# Side-chain swaps in a minibinder against glycine cleavage system H protein

The binder covered an exposed strand edge and neighbouring loops and helical turns on the glycine cleavage system H protein of Flavobacteriales.

Target sequence: MLIPKNHYYTENHLWLRKIGLYDFCVGITDFAQKEIGEIHLVEYMRQESIIGKENHFGAIHGINKTFSLVAPCEFQIVEMNENVAVKPSHINTDPYNSWFFILSTHISTNEFLTCEEYLQITK

Starting 76-residue minibinder: QSVAVILNIEESPAELARKLERFIESLRSEGPEQLRRKVRLFRELEAKAQARRDPLRARFYRTLADIFEAYARRDQ

Folding the sequences together gives this model.
């Protein structure tokens, strides 16, 4: 599966797509969804929480393993995508179009990995 | 096609148990060890949350572990 070049990435296997001045859609990478397998439970902080960089703010529980959601930067959760529960298989089949939440942050995208940098991590 | 369960860490034990009912029944049908694995997982996550001084998540994982353990004891 091709890794989108117009996304940003983290060492904890999140992708981010900029959708506004301070807003990003966020999901998990193809690497992560393969490790997790079929998704059964999703937990995360309620909306309005301010989450510090590297803090645990949720988890995804699949048939193979539990995947910790780790904050890539200081951010506020703007919205959580409830459609994840309705069609969790889309995360497994189409991960880069299946976002979990929208975050708002003033942190520079220089804090995130490019597609090329992320590919080096998954080798 | 199965659906996933979304859990919020501030939901009541009763609401969490209600949301988990179908998932737990599915695990039970796969074998008696499946529930015990979840109990061990949530006890571990509780301990980790305590170690990083996160009482809200510690209570959440304790609640989950207690729910799964109650169902696992029915099968013993």
């Amino acid at each position: 599966m091709l890794i989108p070049k117009n996304h940003y990435y983290t060492e904890n296997h999140l992708w981010l797509r900029k959708i506004g001045l301070y807003d990003f859609c966020v999901g998990i990478t193809d690497f992560a969804q393969k490790e997790i397998g079929e998704i059964h439970l999703v937990e995360y902080m309620r909306q309005e929480s301010i989450i510090g960089k590297e803090n645990h703010f949720g988890a995804i529980h699949g048939i193979n393993k539990t995947f910790s959601l780790v904050a890539p930067c200081e951010f506020q959760i703007v919205e959580m995508n409830e459609n994840v529960a309705v069609k969790p298989s889309h995360i497994n089949t189409d991960p880069y179009n299946s976002w979990f939440f929208i975050l708002s942050t003033h942190i520079s995208t220089n804090e995130f990995l490019t597609c090329e940098e992320y590919l080096q991590i998954t080798k | 096609q199965s659906v996933a369960v979304i859990l919020n860490i501030e939901e009541s034990p009763a609401e969490l148990a209600r949301k988990l009912e179908r998932f737990i029944e599915s695990l039970r049908s796969e074998g008696p060890e499946q529930l015990r694995r979840k109990v061990r997982l949530f006890r571990e996550l509780e301990a980790k949350a305590q170690a990083r001084r996160d009482p809200l998540r510690a209570r959440f994982y304790r609640t989950l572990a207690d729910i799964f353990e109650a169902y696992a004891r029915r099968d013993q």

All structures and outcomes were computed from models of the interface, not measured. Each variant was compared with its parent, the best design so far. Residues belong to the binder unless marked as the target's.

1. Ile6Trp/Leu7Arg/Glu10Tyr altered the binder's strand and following loop. Ile6 had packed against target Tyr44, Glu82 and Ala85, Leu7 had paired with the target Val42 backbone, and Glu10 had grazed target Arg46. The variant was a poorer predicted binder. It could not be placed reliably, perhaps because strand pairing was disturbed.

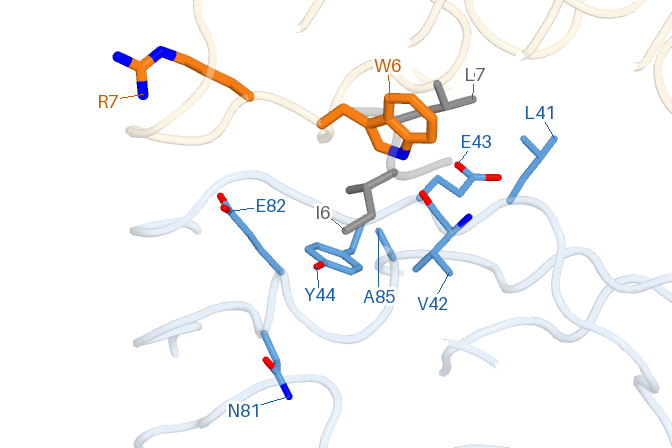
Ile6Trp/Leu7Arg overlaid on the parent's pose, with old side chains gray, new ones orange, and target residues, including Val42, Tyr44 and Ala85, blue. Each close-up shows one of several predicted models, with close polar atoms joined by dashes; some don't hold up in repeat predictions, and the text doesn't count them.

2. Lys38Asn replaced a second-helix residue with no consistent target contact. The swap was predicted to impair binding. No dependable binding mode emerged, which the contacts did not explain.

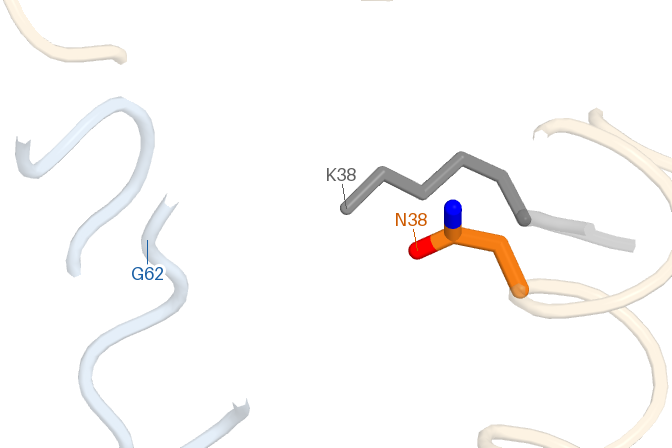
Lys38Asn near target Gly62.

3. Phe23Leu/Leu41Arg changed a first-helix residue resting on target His40 and Leu41, and a second-helix residue brushing target His61 and Thr66. The variant was predicted to bind far more tightly and became the parent. Leu23 kept the packing, while Arg41 hydrogen-bonded to the backbone of target Gly62, Ile63 and Asn64 and lay against target Lys65. Arginine's reach and multiple donors probably suited this loop's carbonyls, although neither swap was tested alone.

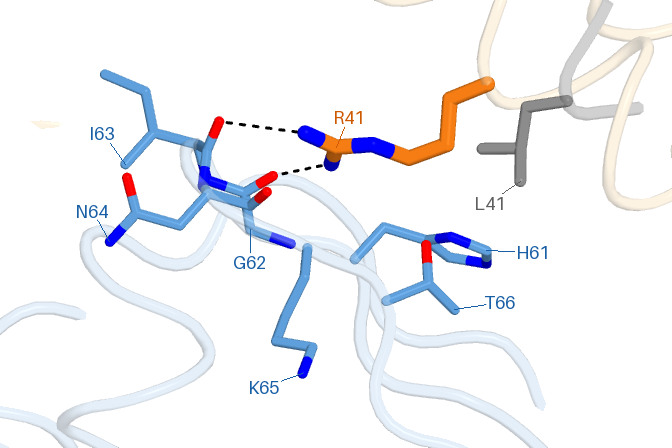
Leu41Arg beside target residues His61 to Thr66.

4. Leu20Phe enlarged a first-helix residue that touched target Leu41. It was predicted to be strongly deleterious. The binder's placement became uncertain, possibly because the ring crowded a space fitted to leucine.

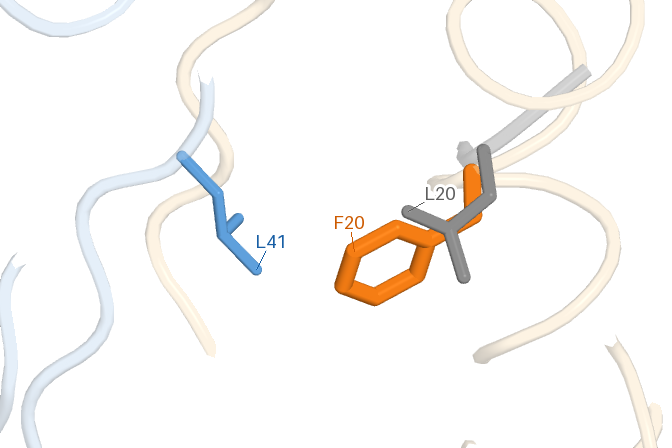
Leu20Phe beside target Leu41.

5. Ile9Met changed a loop residue that contacted target Glu43 and Met45 and paired with the target Tyr44 backbone. The swap was expected to reduce affinity. The backbone bond survived, but both packing contacts vanished and Arg57 left target Phe57. Flexible methionine may have braced the loop less well.

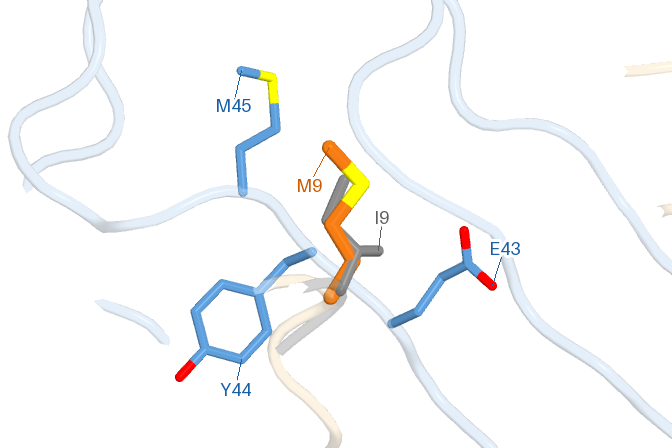
Ile9Met with target Glu43, Tyr44 and Met45.

6. Leu20Phe/Leu23Lys/Leu45Phe replaced helical leucines that together covered target His40, Leu41 and Thr66. The variant was a much poorer predicted binder. No convincing complex was modelled, and Leu20Phe, given variant 4, might have sufficed to cause this.

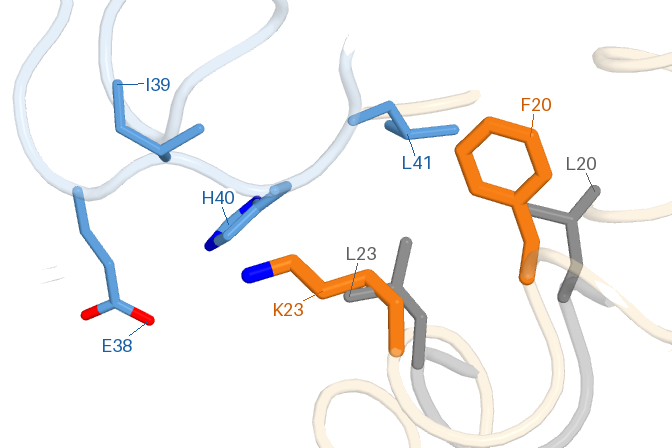
Leu23Lys/Leu20Phe overlaid on the parent's pose near target His40 and Leu41.

7. Leu20Ile/Phe42Val/Arg57Gly involved all three helices. Leu20 had touched target Leu41, Phe42 had touched target His61, and Arg57 had hydrogen-bonded to the backbone of target His56 and Phe57. The variant was predicted to bind far more weakly. It had no reliable placement. Glycine could not supply arginine's bonds and may have loosened the third helix, but its share of the effect was not isolated.

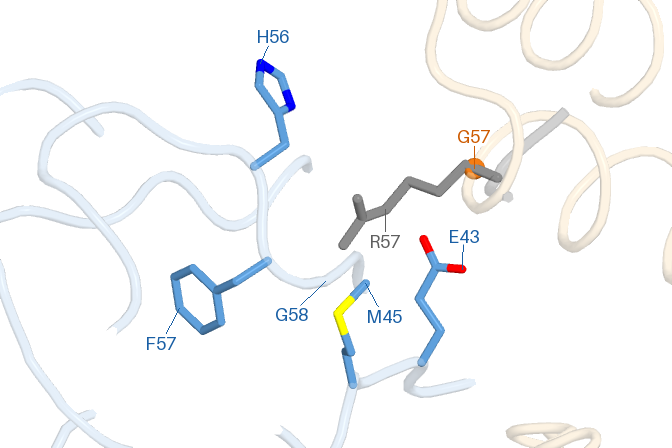
Arg57Gly overlaid on the parent's pose near target Glu43, His56 and Phe57.

8. In Ile9Pro/Glu10Ser/Leu45Glu, Ile9 had contacted target Glu43, Tyr44 and Met45, Glu10 had grazed target Arg46, and Leu45 had rested on target Thr66. The combination was predicted to improve binding and was carried forward. Pro9 kept only the target Glu43 contact, Ser10 made no steady contact, and Glu45 reached target His61 as well as Thr66. Arg57 gained a salt bridge to target Glu43. That bridge or a stiffer loop may have helped, though no single swap could be credited.

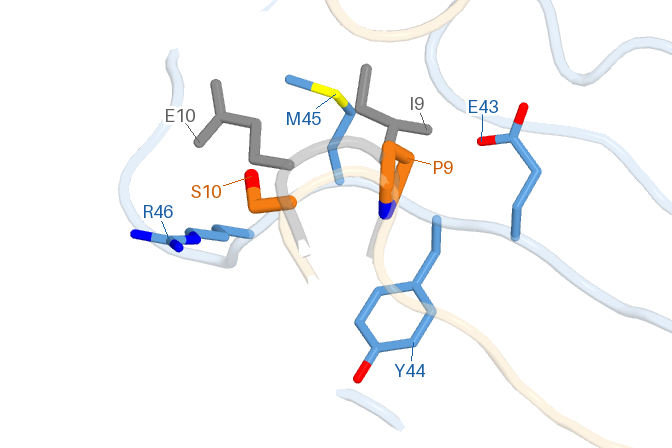
Ile9Pro/Glu10Ser beside target residues Glu43 to Arg46.

9. Lys38Tyr replaced a lysine that by now lay against target His40 and hydrogen-bonded to it and to the target Gly62 backbone. The swap was expected to enhance affinity and was retained. Tyr38 preserved these contacts, while Arg41 traded its bond to target Asn64 for bonds to target Thr66 and the Lys65 backbone. A rigid ring probably fitted the histidine better while still offering a polar tip.

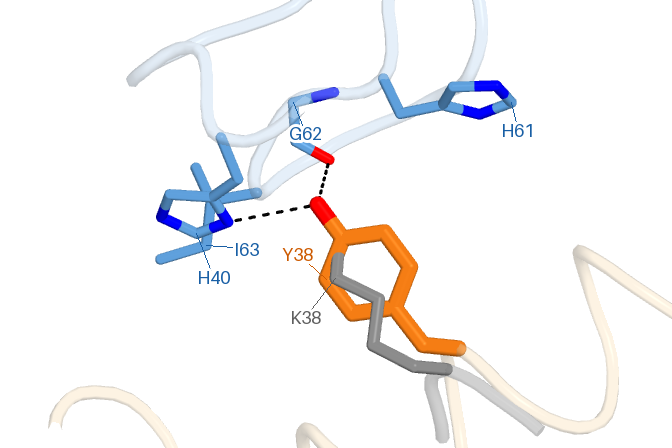
Lys38Tyr with target His40 and Gly62.

10. Ile6Val shortened a strand residue nestled among target Val42, Tyr44, Ala85 and Pro88. It was predicted to be neutral, and the parent was kept. Val6 touched only target Ala85, suggesting that the other contacts added little.

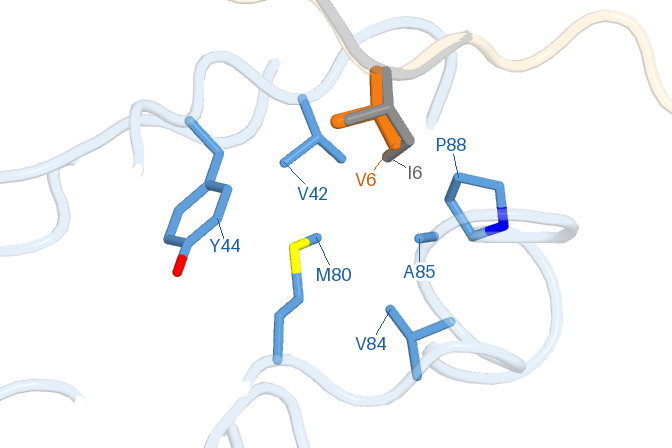
Ile6Val among target Val42, Tyr44, Ala85 and Pro88.

11. In Leu7Phe/Arg41Gln/Arg57Leu, Leu7 had paired with target Val42 and Tyr44, Arg41 had bonded to target Gly62, Lys65 and Thr66, and Arg57 had engaged target Glu43, His56 and Phe57. Predicted binding was essentially unchanged, and the swaps were not adopted. The binder shifted: Phe7 met target Met45, Gln41 kept bonds to target Gly62 and Thr66, and Leu57 touched only target His56. New contacts from Ser2 to target His40, Pro88 and Ser89 may have offset the lost salt bridge.

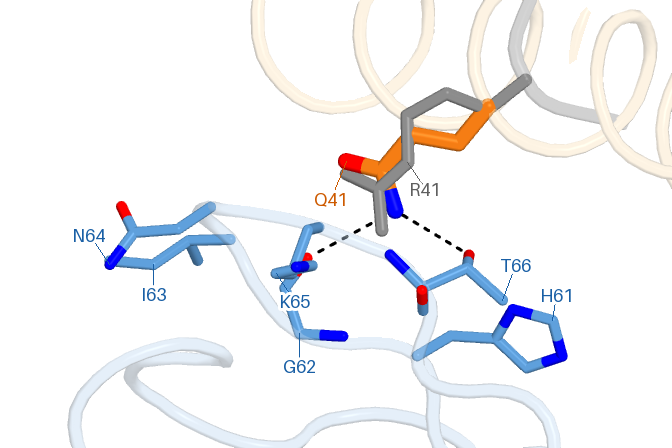
Arg41Gln with target Gly62, Lys65 and Thr66.

12. Arg52Thr/Tyr61His changed two helical residues that both packed and hydrogen-bonded, Arg52 with target His56 and Tyr61 with target Glu43 and His61. The pair was predicted to impair binding severely. Thr52 lost steady contact, and the new histidine reached only target Glu43. Both replacements were probably too short for the target's histidines.

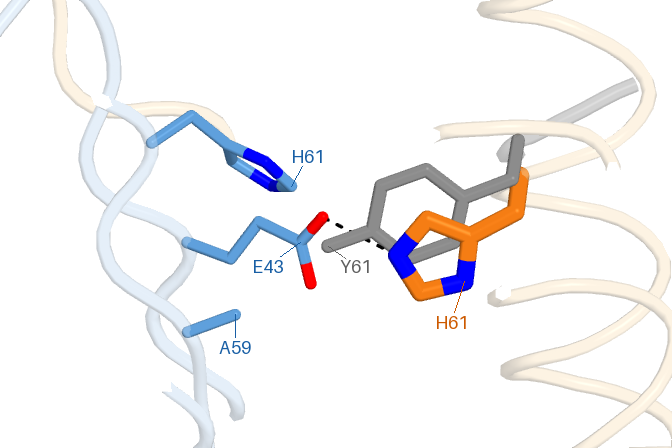
Tyr61His facing target Glu43, Ala59 and His61.

13. Pro9Glu/Leu64Ile replaced the proline lying on target Glu43 and Met45 and a third-helix leucine that skimmed target Leu41. The variant was expected to reduce affinity sharply. Glu9 merely brushed target Arg46, and Ile64 had no steady partner. Lost packing and an acid placed near target Glu43 were plausible causes, though Leu64Ile could have contributed.

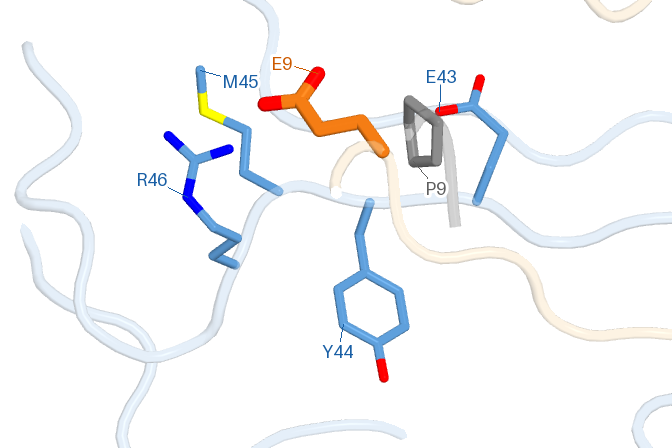
Pro9Glu near target Glu43, Met45 and Arg46.

14. In Tyr38His/Arg57Thr, Tyr38 had bonded to target His40 and Gly62, and Arg57 to target Glu43 and Phe57. The variant was a far poorer predicted binder. His38 held target His40 but not Gly62, and Thr57 only grazed target His56. Shorter reach at either position may have been responsible.

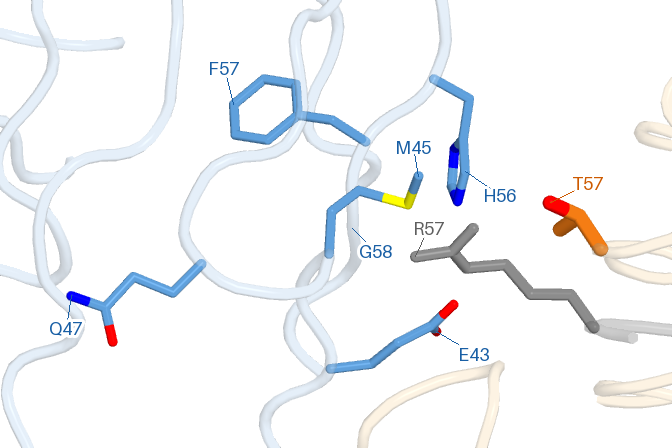
Arg57Thr with target Glu43, His56 and Phe57.

15. Arg52Tyr changed the second-helix residue packed against and hydrogen-bonded to target His56. The variant was predicted to bind more weakly. Tyr52 kept both interactions, so local contacts offered no explanation, although elsewhere Pro9 and Leu56 parted from target Met45.

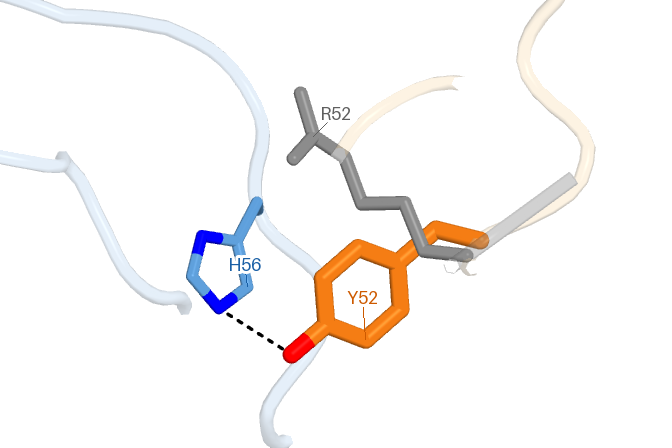
Arg52Tyr beside target His56.

16. Leu27Thr/Arg57Gln altered a first-helix residue at the fringe of target His40 and the arginine bridging target Glu43 and Phe57. The swaps were predicted to be highly deleterious. Thr27 made no steady contact, and Gln57 scarcely reached target Glu43 and His56. Uncharged glutamine could not form the salt bridge, and here the loss apparently went uncompensated.

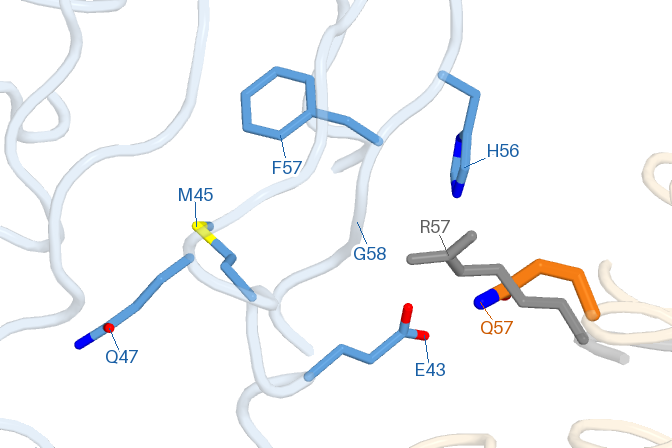
Arg57Gln with target Glu43, His56 and Phe57.

17. Tyr38Ile/Glu45His changed the tyrosine bonded to target His40 and Gly62 and the glutamate resting on target His61. The pair was predicted to impair binding greatly. Ile38 only skimmed target His40, and His45 lay on target Thr66 instead. Isoleucine's lack of a hydrogen-bonding group probably contributed.

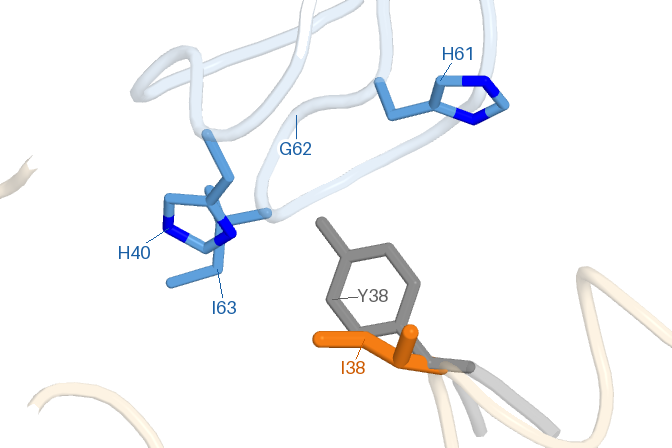
Tyr38Ile with target His40 and Gly62.

The best design was variant 9, which carried Ile9Pro/Glu10Ser/Phe23Leu/Lys38Tyr/Leu41Arg/Leu45Glu. It was a far better predicted binder than the starting design, with a confidently modelled interface.

Final sequence: QSVAVILNPSESPAELARKLERLIESLRSEGPEQLRRYVRRFREEEAKAQARRDPLRARFYRTLADIFEAYARRDQ

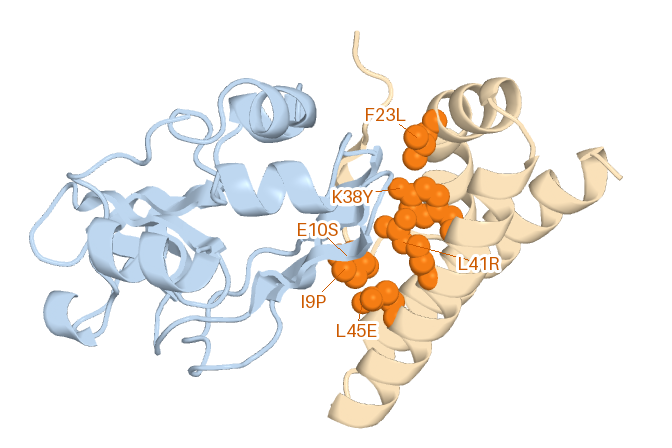
The final complex, with the target pale blue, the binder pale orange and side chains differing from the start as orange spheres.

The predictions favored a binder strand paired through Val5 and Leu7 with the backbone of target His40, Val42 and Tyr44, with isoleucine or valine at position 6 and a compact nonpolar residue such as proline at 9. They also favored long, polar side chains on the helices: Tyr38 against target His40 and Gly62, Arg41 along target Gly62 to Thr66, Arg52 on target His56, and Arg57 and Tyr61 around target Glu43. They disfavored methionine at 9, phenylalanine at 20, asparagine at 38 and tyrosine at 52. Combined swaps also argued against an acid at 9 and against shortening residues 38, 52, 57 or 61, although Leu57 was tolerated in one variant where the binder shifted.